Substitutions in a nanobody against a Flammeovirga HPt domain-containing protein

The starting design is a nanobody (VHH) that sets all three binding loops, or CDRs, against a mostly helical surface of an HPt domain-containing protein from Flammeovirga. Every structure and outcome here is computed, not measured.

Target sequence: MLTDVDFDGLYDIADGDEEFLFSILLVIEKNLKEYPSEMTALLNNNAILEFGKKAHKLKSSTAYLGHQELEELLIFMEDALNHEKTELEEKLKQLTMLSEAVLVNIHKKIEELS

Starting binder sequence: QVQLVESGGGLVQAGGSLRLSCAASGFTNIVYAMGWYRQAPGKQRELVAAISILGTTTYADFVKGRFTISRGNAKNTVYLQMNSLSVEDTAVYYCATEEVDPESLSLIEYWGQGTQVTVSS

Structure prediction before any mutation:
């Protein structure tokens, strides 16, 4: 399934600067690798407000990927105060799996530009 | 906390050389570019040289092959080798970096305090 990463938005931000695009992709890669683990720790410590803030931050950078499924998960989780912990745990498992799939596409693009 | 510390400035006779160093610390995000700017009294600050994340270098026209920018691998350090200096090169030289904001994906600029370069005739 390739619903999927659409790099057009990132090309627009970079305004044709492929080295800037490369830098942006490295940031998105780092966020997708780190944020799900950080969010898991926050949820396990019942830091629900900080969990929602972290989801918002990840959504902000990944919104440029045009990935509807990822964005819908992050919208749900940024509204964490209005959901049960068990719901957030289920969404977080989905986020972890989806982040790994999106990272494959990001890694390919980074390799093309390096 | 990001800190940029310049060193290597000083007084030198025309025709001489200096090597500037900038030690950068505290970055937690991707650094897109590092470089050097200068400002002489009564003038606007101007780019001298920059080096990108992929190693591409850019030099101002007034450099005319006299300066070389480089970066230390595995160390957040950037250097400016300045040869064939003239009195017109007298200025405060600033290290500058551009970090990618992890949330907005825009660039954040950081500046050092500057190091004085004075070229005497």
């Amino acid at each position: 399934m390739l619903t999927d990463v659409d790099f057009d938005g990132l090309y627009d931000i970079a305004d044709g600067d492929e080295e800037f695009l490369f830098s942006i992709l490295l940031v998105i890669e780092k966020n997708l690798k780190e944020y799900p683990s950080e969010m898991t720790a926050l949820l396990n410590n019942n830091a629900i407000l900080e969990f929602g803030k972290k989801a918002h931050k990840l959504k902000s950078s990944t919104a440029y990927l045009g990935h509807q499924e990822l964005e819908e998960l992050l919208i749900f989780m940024e509204d964490a105060l209005n959901h049960e912990k068990t719901e957030l745990e289920e969404k977080l498992k989905q986020l972890t799996m989806l982040s790994e799939a999106v990272l494959v596409n990001i890694h390919k693009k980074i390799e093309e530009l390096s | 906390q990001v800190q940029l510390v310049e060193s290597g400035g000083g007084l030198v006779q025309a025709g001489g050389s200096l090597r500037l160093s900038c030690a950068a610390s505290g970055f937690t995000n991707i650094v897109y570019a590092m470089g050097w700017y200068r400002q002489a009294p009564g003038k606007q600050r101007e780019l001298v040289a920059a080096i990108s994340i992929l190693g591409t270098t850019t030099y101002a026209d007034f450099v005319k092959g006299r300066f070389t920018i480089s970066r230390g691998n595995a160390k957040n350090t950037v250097y400016l080798q300045m040869n064939s200096l003239s009195v017109e090169d007298t200025a405060v030289y600033y290290c500058a970096t551009e970090e990618v904001d992890p949330e907005s994906l825009s660039l954040i600029e950081y500046w050092g305090q500057g190091t004085q370069v004075t070229v005497s005739s």

Numbering is sequential along each chain, without an antibody scheme. In the binder's CDR1, Ile30 rests on target Ser23, Leu26 and Val27, while Tyr32 lies against target Glu19, Phe20 and Ser23. In CDR2, Ser52 and Thr56 hydrogen-bond to target Glu19, and Ile53 and Leu54 cover target Phe22. CDR3 spans a hydrophobic patch that includes target Phe20, Ile24 and Val27, and reaches target Asn31 and Lys57. Each mutant below makes one binder substitution in the best design so far.

1. What follows from changing tyrosine 32 to phenylalanine in CDR1? Result: Predicted affinity increases, and the substitution is kept. Removing the hydroxyl costs a hydrogen bond to target Asp17, but the ring still meets target Glu19, Phe20 and Ser23, and binder Ile53 gains contact with target Ser23. The hydrogen bond may not have repaid the cost of stripping water from its partners.

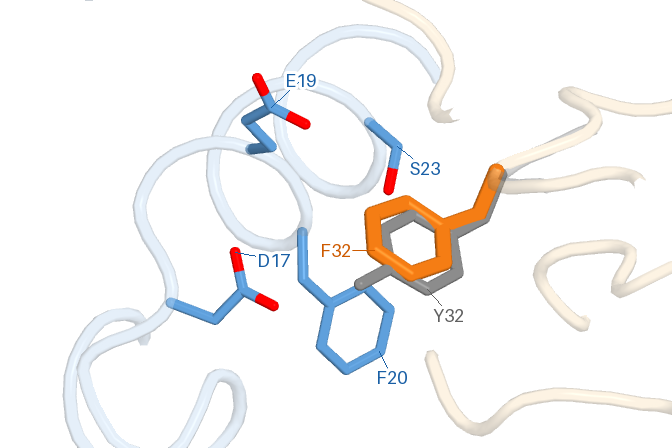
Tyrosine 32 to phenylalanine, with the old side chain gray, the new one orange, and target Asp17, Glu19, Phe20 and Ser23 blue. Here and below, any dashes link polar atoms that lie close in one sampled model; the text follows the consensus of the predictions, so the two can differ.

2. How does changing threonine 28 to tyrosine in CDR1 affect binding? Result: By the model, this mutant is far less likely to bind. Threonine only grazes target Lys30, and with tyrosine the binder cannot be placed reliably. So slight an original contact does not explain the loss.

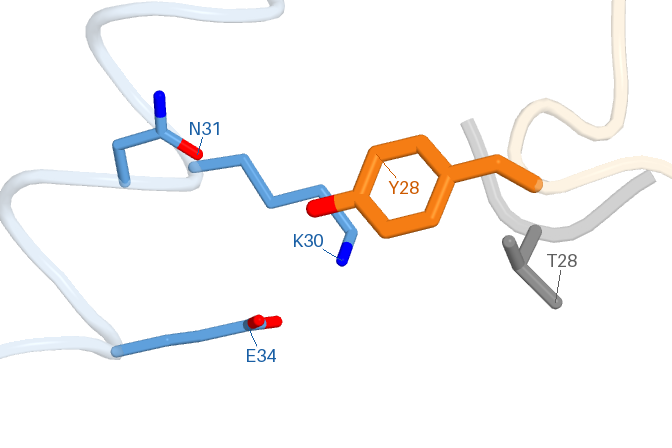
Threonine 28 to tyrosine, overlaid on the earlier pose near target Lys30, Asn31 and Glu34.

3. What happens on changing isoleucine 53 to threonine in CDR2? Result: Predicted affinity decreases sharply. Isoleucine sits against target Phe22 and Ser23, whereas the smaller, more polar threonine holds no lasting contact. The backbone hydrogen bond from binder Pro102 to target Asn31 also disappears, suggesting that packing here helps seat the other loops.

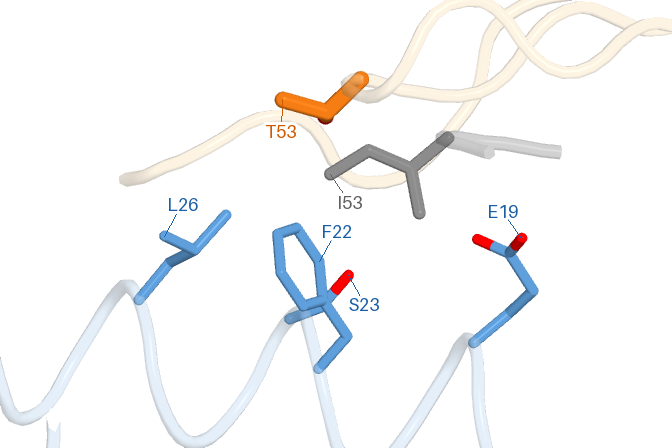
Isoleucine 53 to threonine, beside target Glu19, Phe22, Ser23 and Leu26.

4. What is the effect of changing phenylalanine 32 to valine in CDR1? Result: Binding becomes much less likely in the model. The ring lies across target Glu19, Phe20 and Ser23, but the valine mutant has no dependable placement. A short, branched side chain probably cannot cover the same surface.

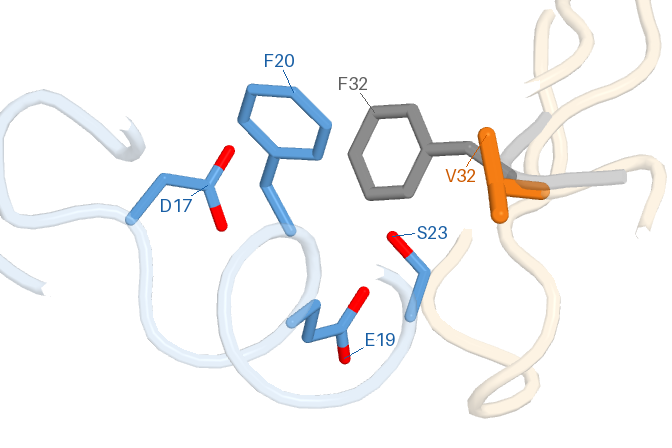
Phenylalanine 32 to valine, overlaid on the earlier pose with target Asp17, Glu19, Phe20 and Ser23.

5. How does the design respond to changing isoleucine 53 to phenylalanine in CDR2? Result: There is a large decrease in predicted affinity. Isoleucine fits against target Phe22 and Ser23, while phenylalanine leaves the binder's position uncertain. Both are hydrophobic, so size or shape seems to matter as well.

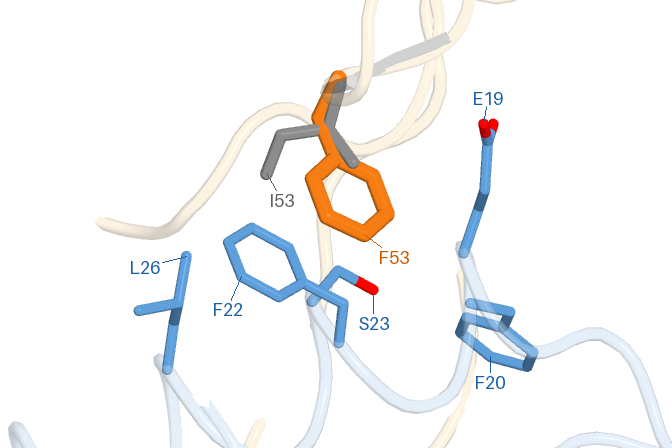
Isoleucine 53 to phenylalanine, overlaid on the earlier pose near target Phe22, Ser23 and Leu26.

6. What comes of changing valine 100 to tyrosine in CDR3? Result: The model makes this mutant far less likely to bind. Valine forms a compact nonpolar contact with target Val27, and no trustworthy arrangement emerges with tyrosine. The larger ring may lack room against the helix.

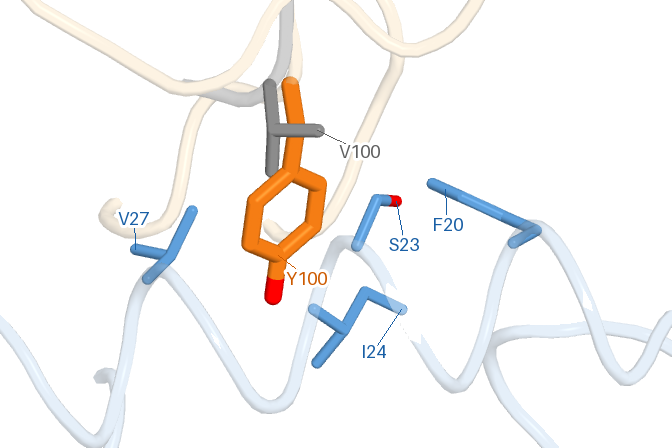
Valine 100 to tyrosine, overlaid on the earlier pose with target Phe20, Ser23, Ile24 and Val27.

7. What does changing leucine 54 to tryptophan in CDR2 do? Result: Predicted affinity falls steeply. Leucine nestles against target Glu19 and Phe22, but how the mutant would dock is unresolved. The broad, rigid indole is plausibly too bulky for this spot.

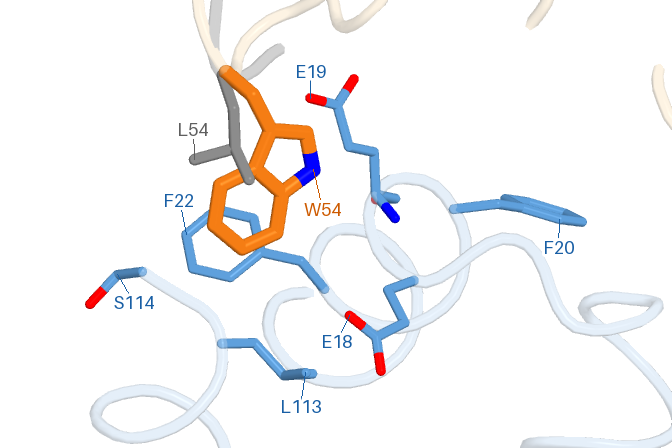
Leucine 54 to tryptophan, overlaid on the earlier pose near target Glu19, Phe22, Leu113 and Ser114.

8. How does changing serine 52 to lysine in CDR2 turn out? Result: The mutant is more likely to bind, by the model, and becomes the best design so far. Serine's hydrogen bond to target Glu19 gives way to a salt bridge with target Asp17, with lysine lying along Glu19. Binder Leu54 gains a backbone hydrogen bond to that glutamate, and binder Ile53 trades contact with target Ser23 for Glu19. A long, positive side chain appears to suit this acidic patch.

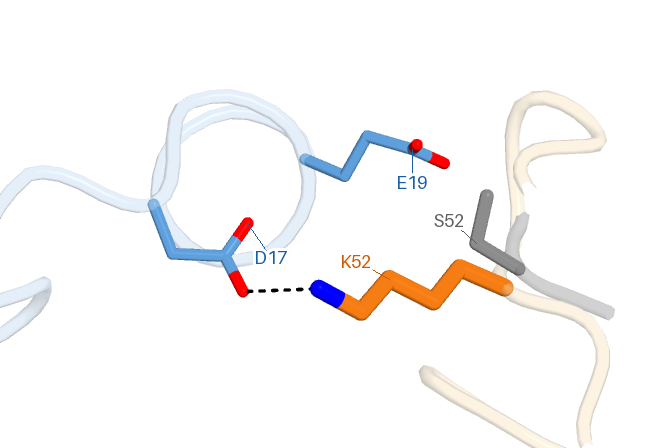
Serine 52 to lysine, beside target Asp17 and Glu19.

9. What follows from changing glutamate 99 to leucine in CDR3? Result: Predicted affinity is essentially unchanged, so glutamate stays. Neither side chain engages the target consistently. Binder Ile53 and Val100 gain contact with target Ser23, while binder Glu103 loses the salt bridge to target Lys57 that it has in the best design so far. These shifts may offset each other.

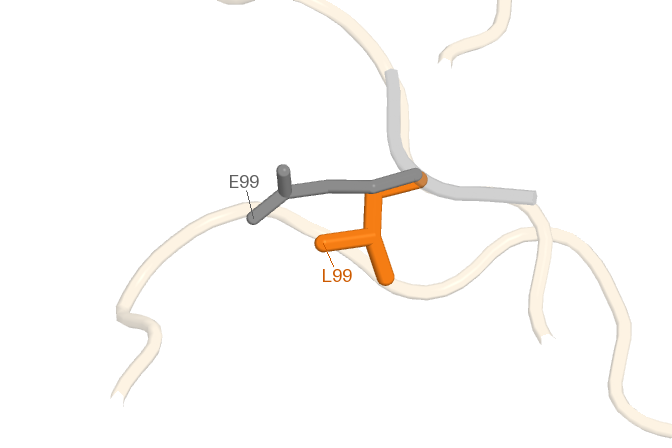
Glutamate 99 to leucine, with no target residue near enough to draw.

10. What happens on changing isoleucine 53 to arginine in CDR2? Result: Modelled affinity decreases greatly. Isoleucine touches target Glu19 and Phe22, whereas arginine forms a salt bridge with target Asp17 and leans on target Phe20, with the binder docked differently. The new charge pair apparently cannot make up for leaving the earlier arrangement.

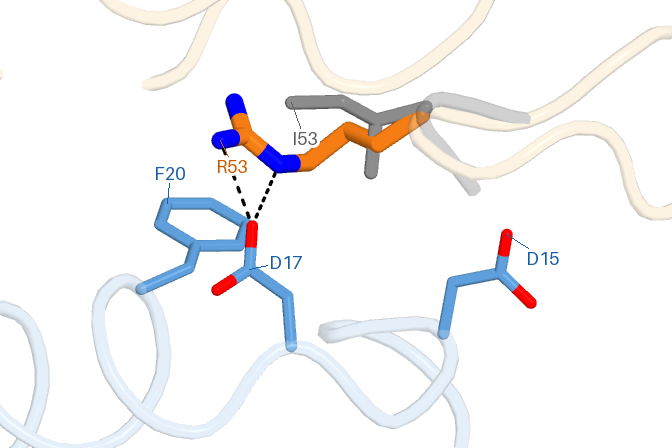
Isoleucine 53 to arginine, with the old binder overlaid on the new pose near target Asp15, Asp17 and Phe20.

11. What is the effect of changing glycine 55 to aspartate in CDR2? Result: The model finds binding about as likely as before, and glycine is retained. Both residues merely brush target Glu19, so the added negative charge probably sits too far out to matter.

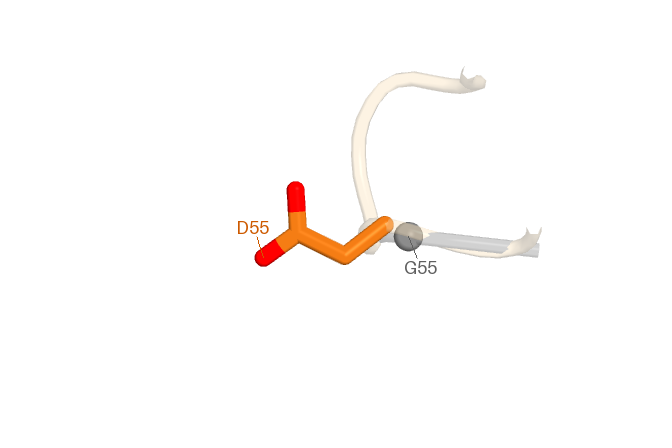
Glycine 55 to aspartate, with no target residue close enough to show.

12. How does changing proline 102 to glutamate in CDR3 affect binding? Result: Predicted affinity increases, and this substitution is carried forward. The backbone hydrogen bond to target Asn31 survives, and the new side chain adds a hydrogen bond to target Tyr35 and a salt bridge with target Lys57. Binder Glu103 loses its own bridge to that lysine. A carboxylate seems better placed at 102, where it reaches both partners.

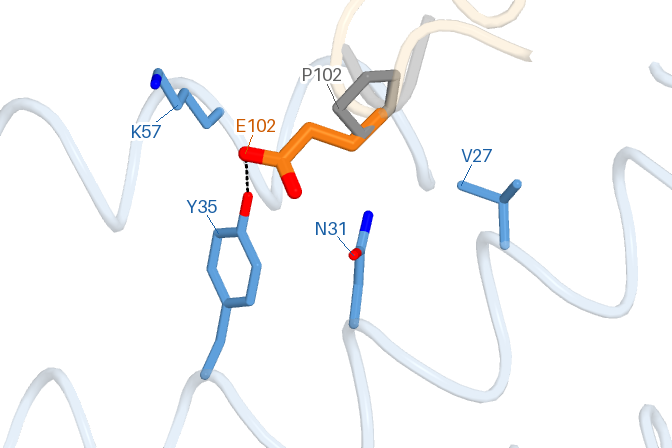
Proline 102 to glutamate, among target Val27, Asn31, Tyr35 and Lys57.

13. What comes of changing aspartate 101 to tyrosine in CDR3? Result: This mutant is predicted to be much less likely to bind. Aspartate scarcely reaches target Val27 and tyrosine makes no stable contact, so direct contacts explain little. Binder Glu102 loses its backbone hydrogen bond to target Asn31, although binder Ile53 and Thr56 gain backbone bonds to target Glu19. Aspartate may help hold CDR3 in shape.

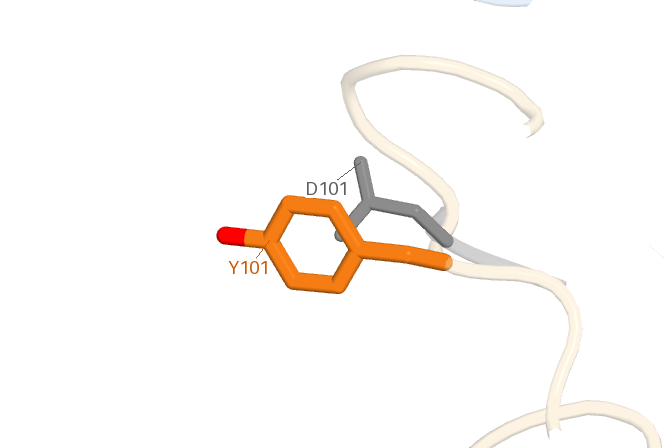
Aspartate 101 to tyrosine, with no target residue within drawing range.

14. What does changing isoleucine 53 to serine in CDR2 do? Result: Predicted affinity decreases. Serine gives up the packing against target Phe22 and instead hydrogen-bonds to target Ser23 and the backbone of target Glu19. These bonds seem to replace the nonpolar contact only in part.

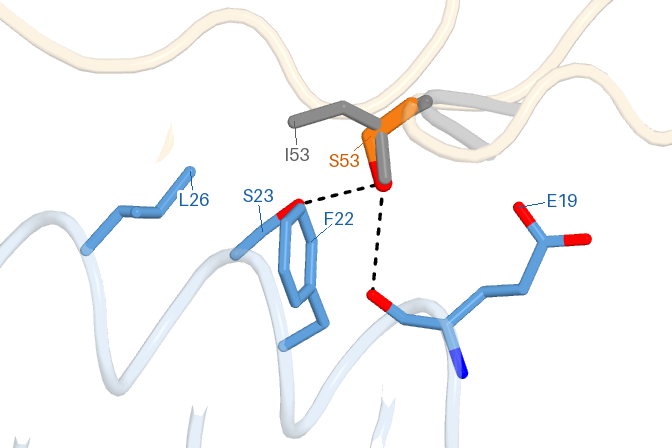
Isoleucine 53 to serine, beside target Glu19, Phe22, Ser23 and Leu26.

15. How does the design respond to changing leucine 54 to threonine in CDR2? Result: By the model, it is less likely to bind. Threonine still touches and hydrogen-bonds to target Glu19, but loses leucine's contacts with target Phe22 and Ser114. Binder Lys52 gains a salt bridge with target Glu19, which apparently does not repay the lost packing.

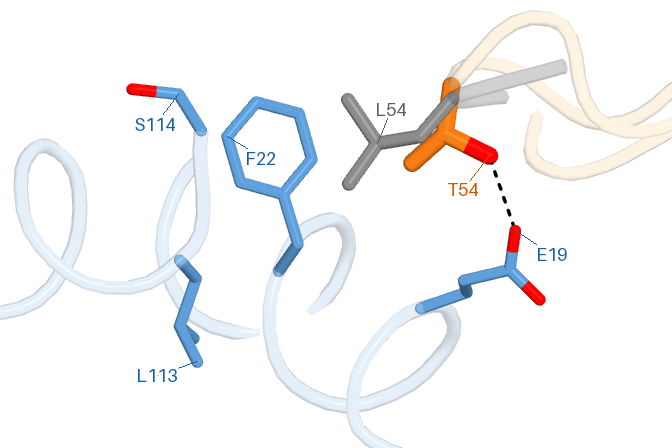
Leucine 54 to threonine, with target Glu19, Phe22, Leu113 and Ser114.

16. What follows from changing lysine 52 to tyrosine in CDR2? Result: Computed affinity goes down. Tyrosine keeps the contact with target Glu19 but cannot form the salt bridge with target Asp17. The decrease comes despite new backbone hydrogen bonds from binder Ile53 and Thr56 to target Glu19, which suggests that lysine's charge matters.

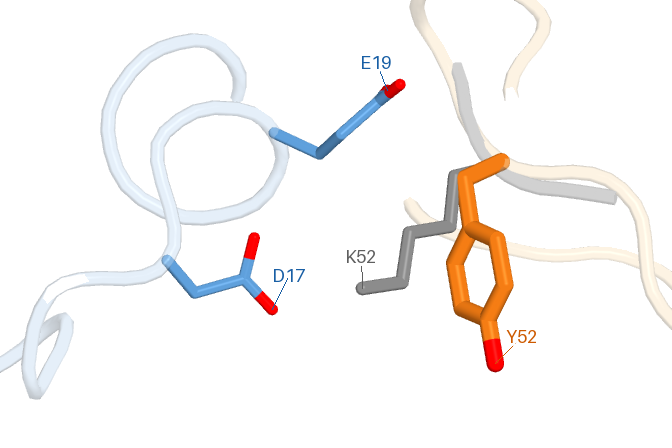
Lysine 52 to tyrosine, next to target Asp17 and Glu19.

17. What happens on changing glutamate 103 to lysine in CDR3? Result: The model rates binding as less likely. Either side chain lies against target Lys57, but the substitution puts like charges together, and binder Glu102 loses its backbone hydrogen bond to target Asn31. Repulsion may displace the loop.

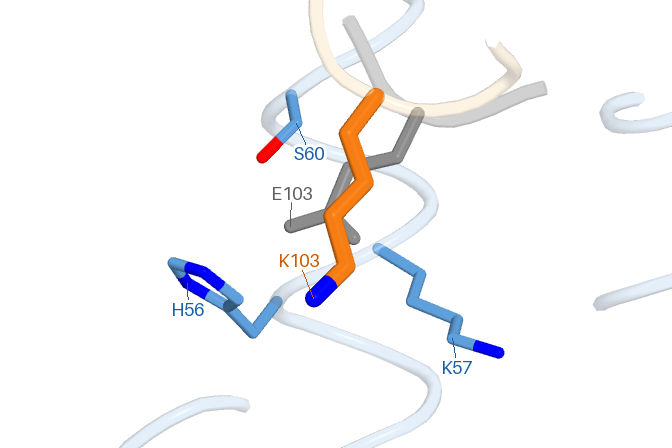
Glutamate 103 to lysine, near target His56, Lys57 and Ser60.

18. How does changing isoleucine 53 to alanine in CDR2 turn out? Result: Predicted affinity decreases sharply. Alanine still touches target Phe22 and adds a backbone hydrogen bond to target Glu19, with which binder Thr56 also gains packing and a backbone bond. These contacts do not account for the loss, though a methyl group presumably buries less surface than isoleucine.

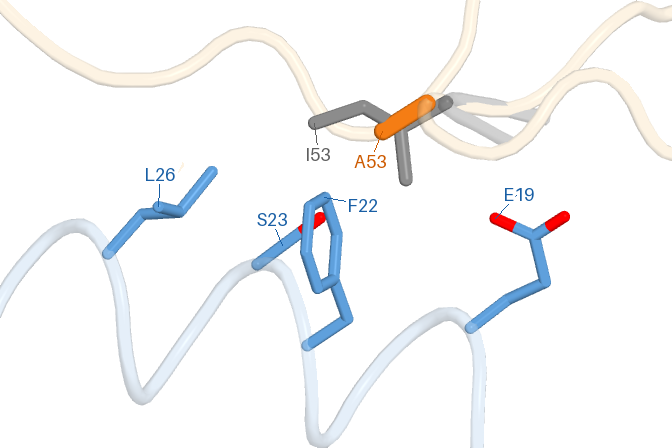
Isoleucine 53 to alanine, beside target Glu19, Phe22, Ser23 and Leu26.

The best design overall is mutant 12, which combines tyrosine 32 to phenylalanine, serine 52 to lysine and proline 102 to glutamate. Its predicted affinity is far higher than that of the starting design, and its interface is modelled with confidence.

Final binder sequence: QVQLVESGGGLVQAGGSLRLSCAASGFTNIVFAMGWYRQAPGKQRELVAAIKILGTTTYADFVKGRFTISRGNAKNTVYLQMNSLSVEDTAVYYCATEEVDEESLSLIEYWGQGTQVTVSS

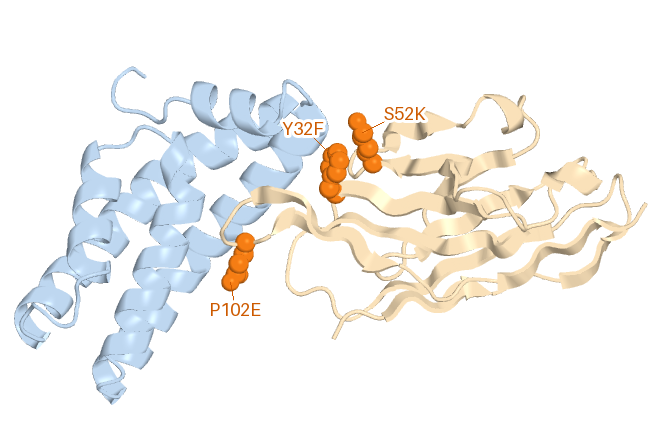
The whole final complex, with the target pale blue, the binder pale orange and the side chains that differ from the start as orange spheres.

Against this target, the predictions favor a closely fitted hydrophobic center flanked by complementary charges. In the center, binder Phe32 covers target Glu19, Phe20 and Ser23, and is preferred to tyrosine or valine. Binder Ile53 and Leu54 supply medium-sized aliphatic side chains for target Phe22, with isoleucine outperforming every replacement tried at 53, and compact binder Val100 meets target Val27. Binder Ile30, Leu105 and Leu107 extend the nonpolar surface and binder Thr56 hydrogen-bonds to target Glu19, though these positions are untested.

On the flanks, the predictions favor a long positive side chain at binder position 52 for target Asp17, and glutamate at binder position 102 for target Tyr35 and Lys57. Within the binder, they argue against bulky aromatics at 53, 54 and 100, small or polar replacements at 53 and 54, and positive charge at 53 or 103. They also disfavor tyrosine at 28 and 101, even though the original residues there hardly meet the target.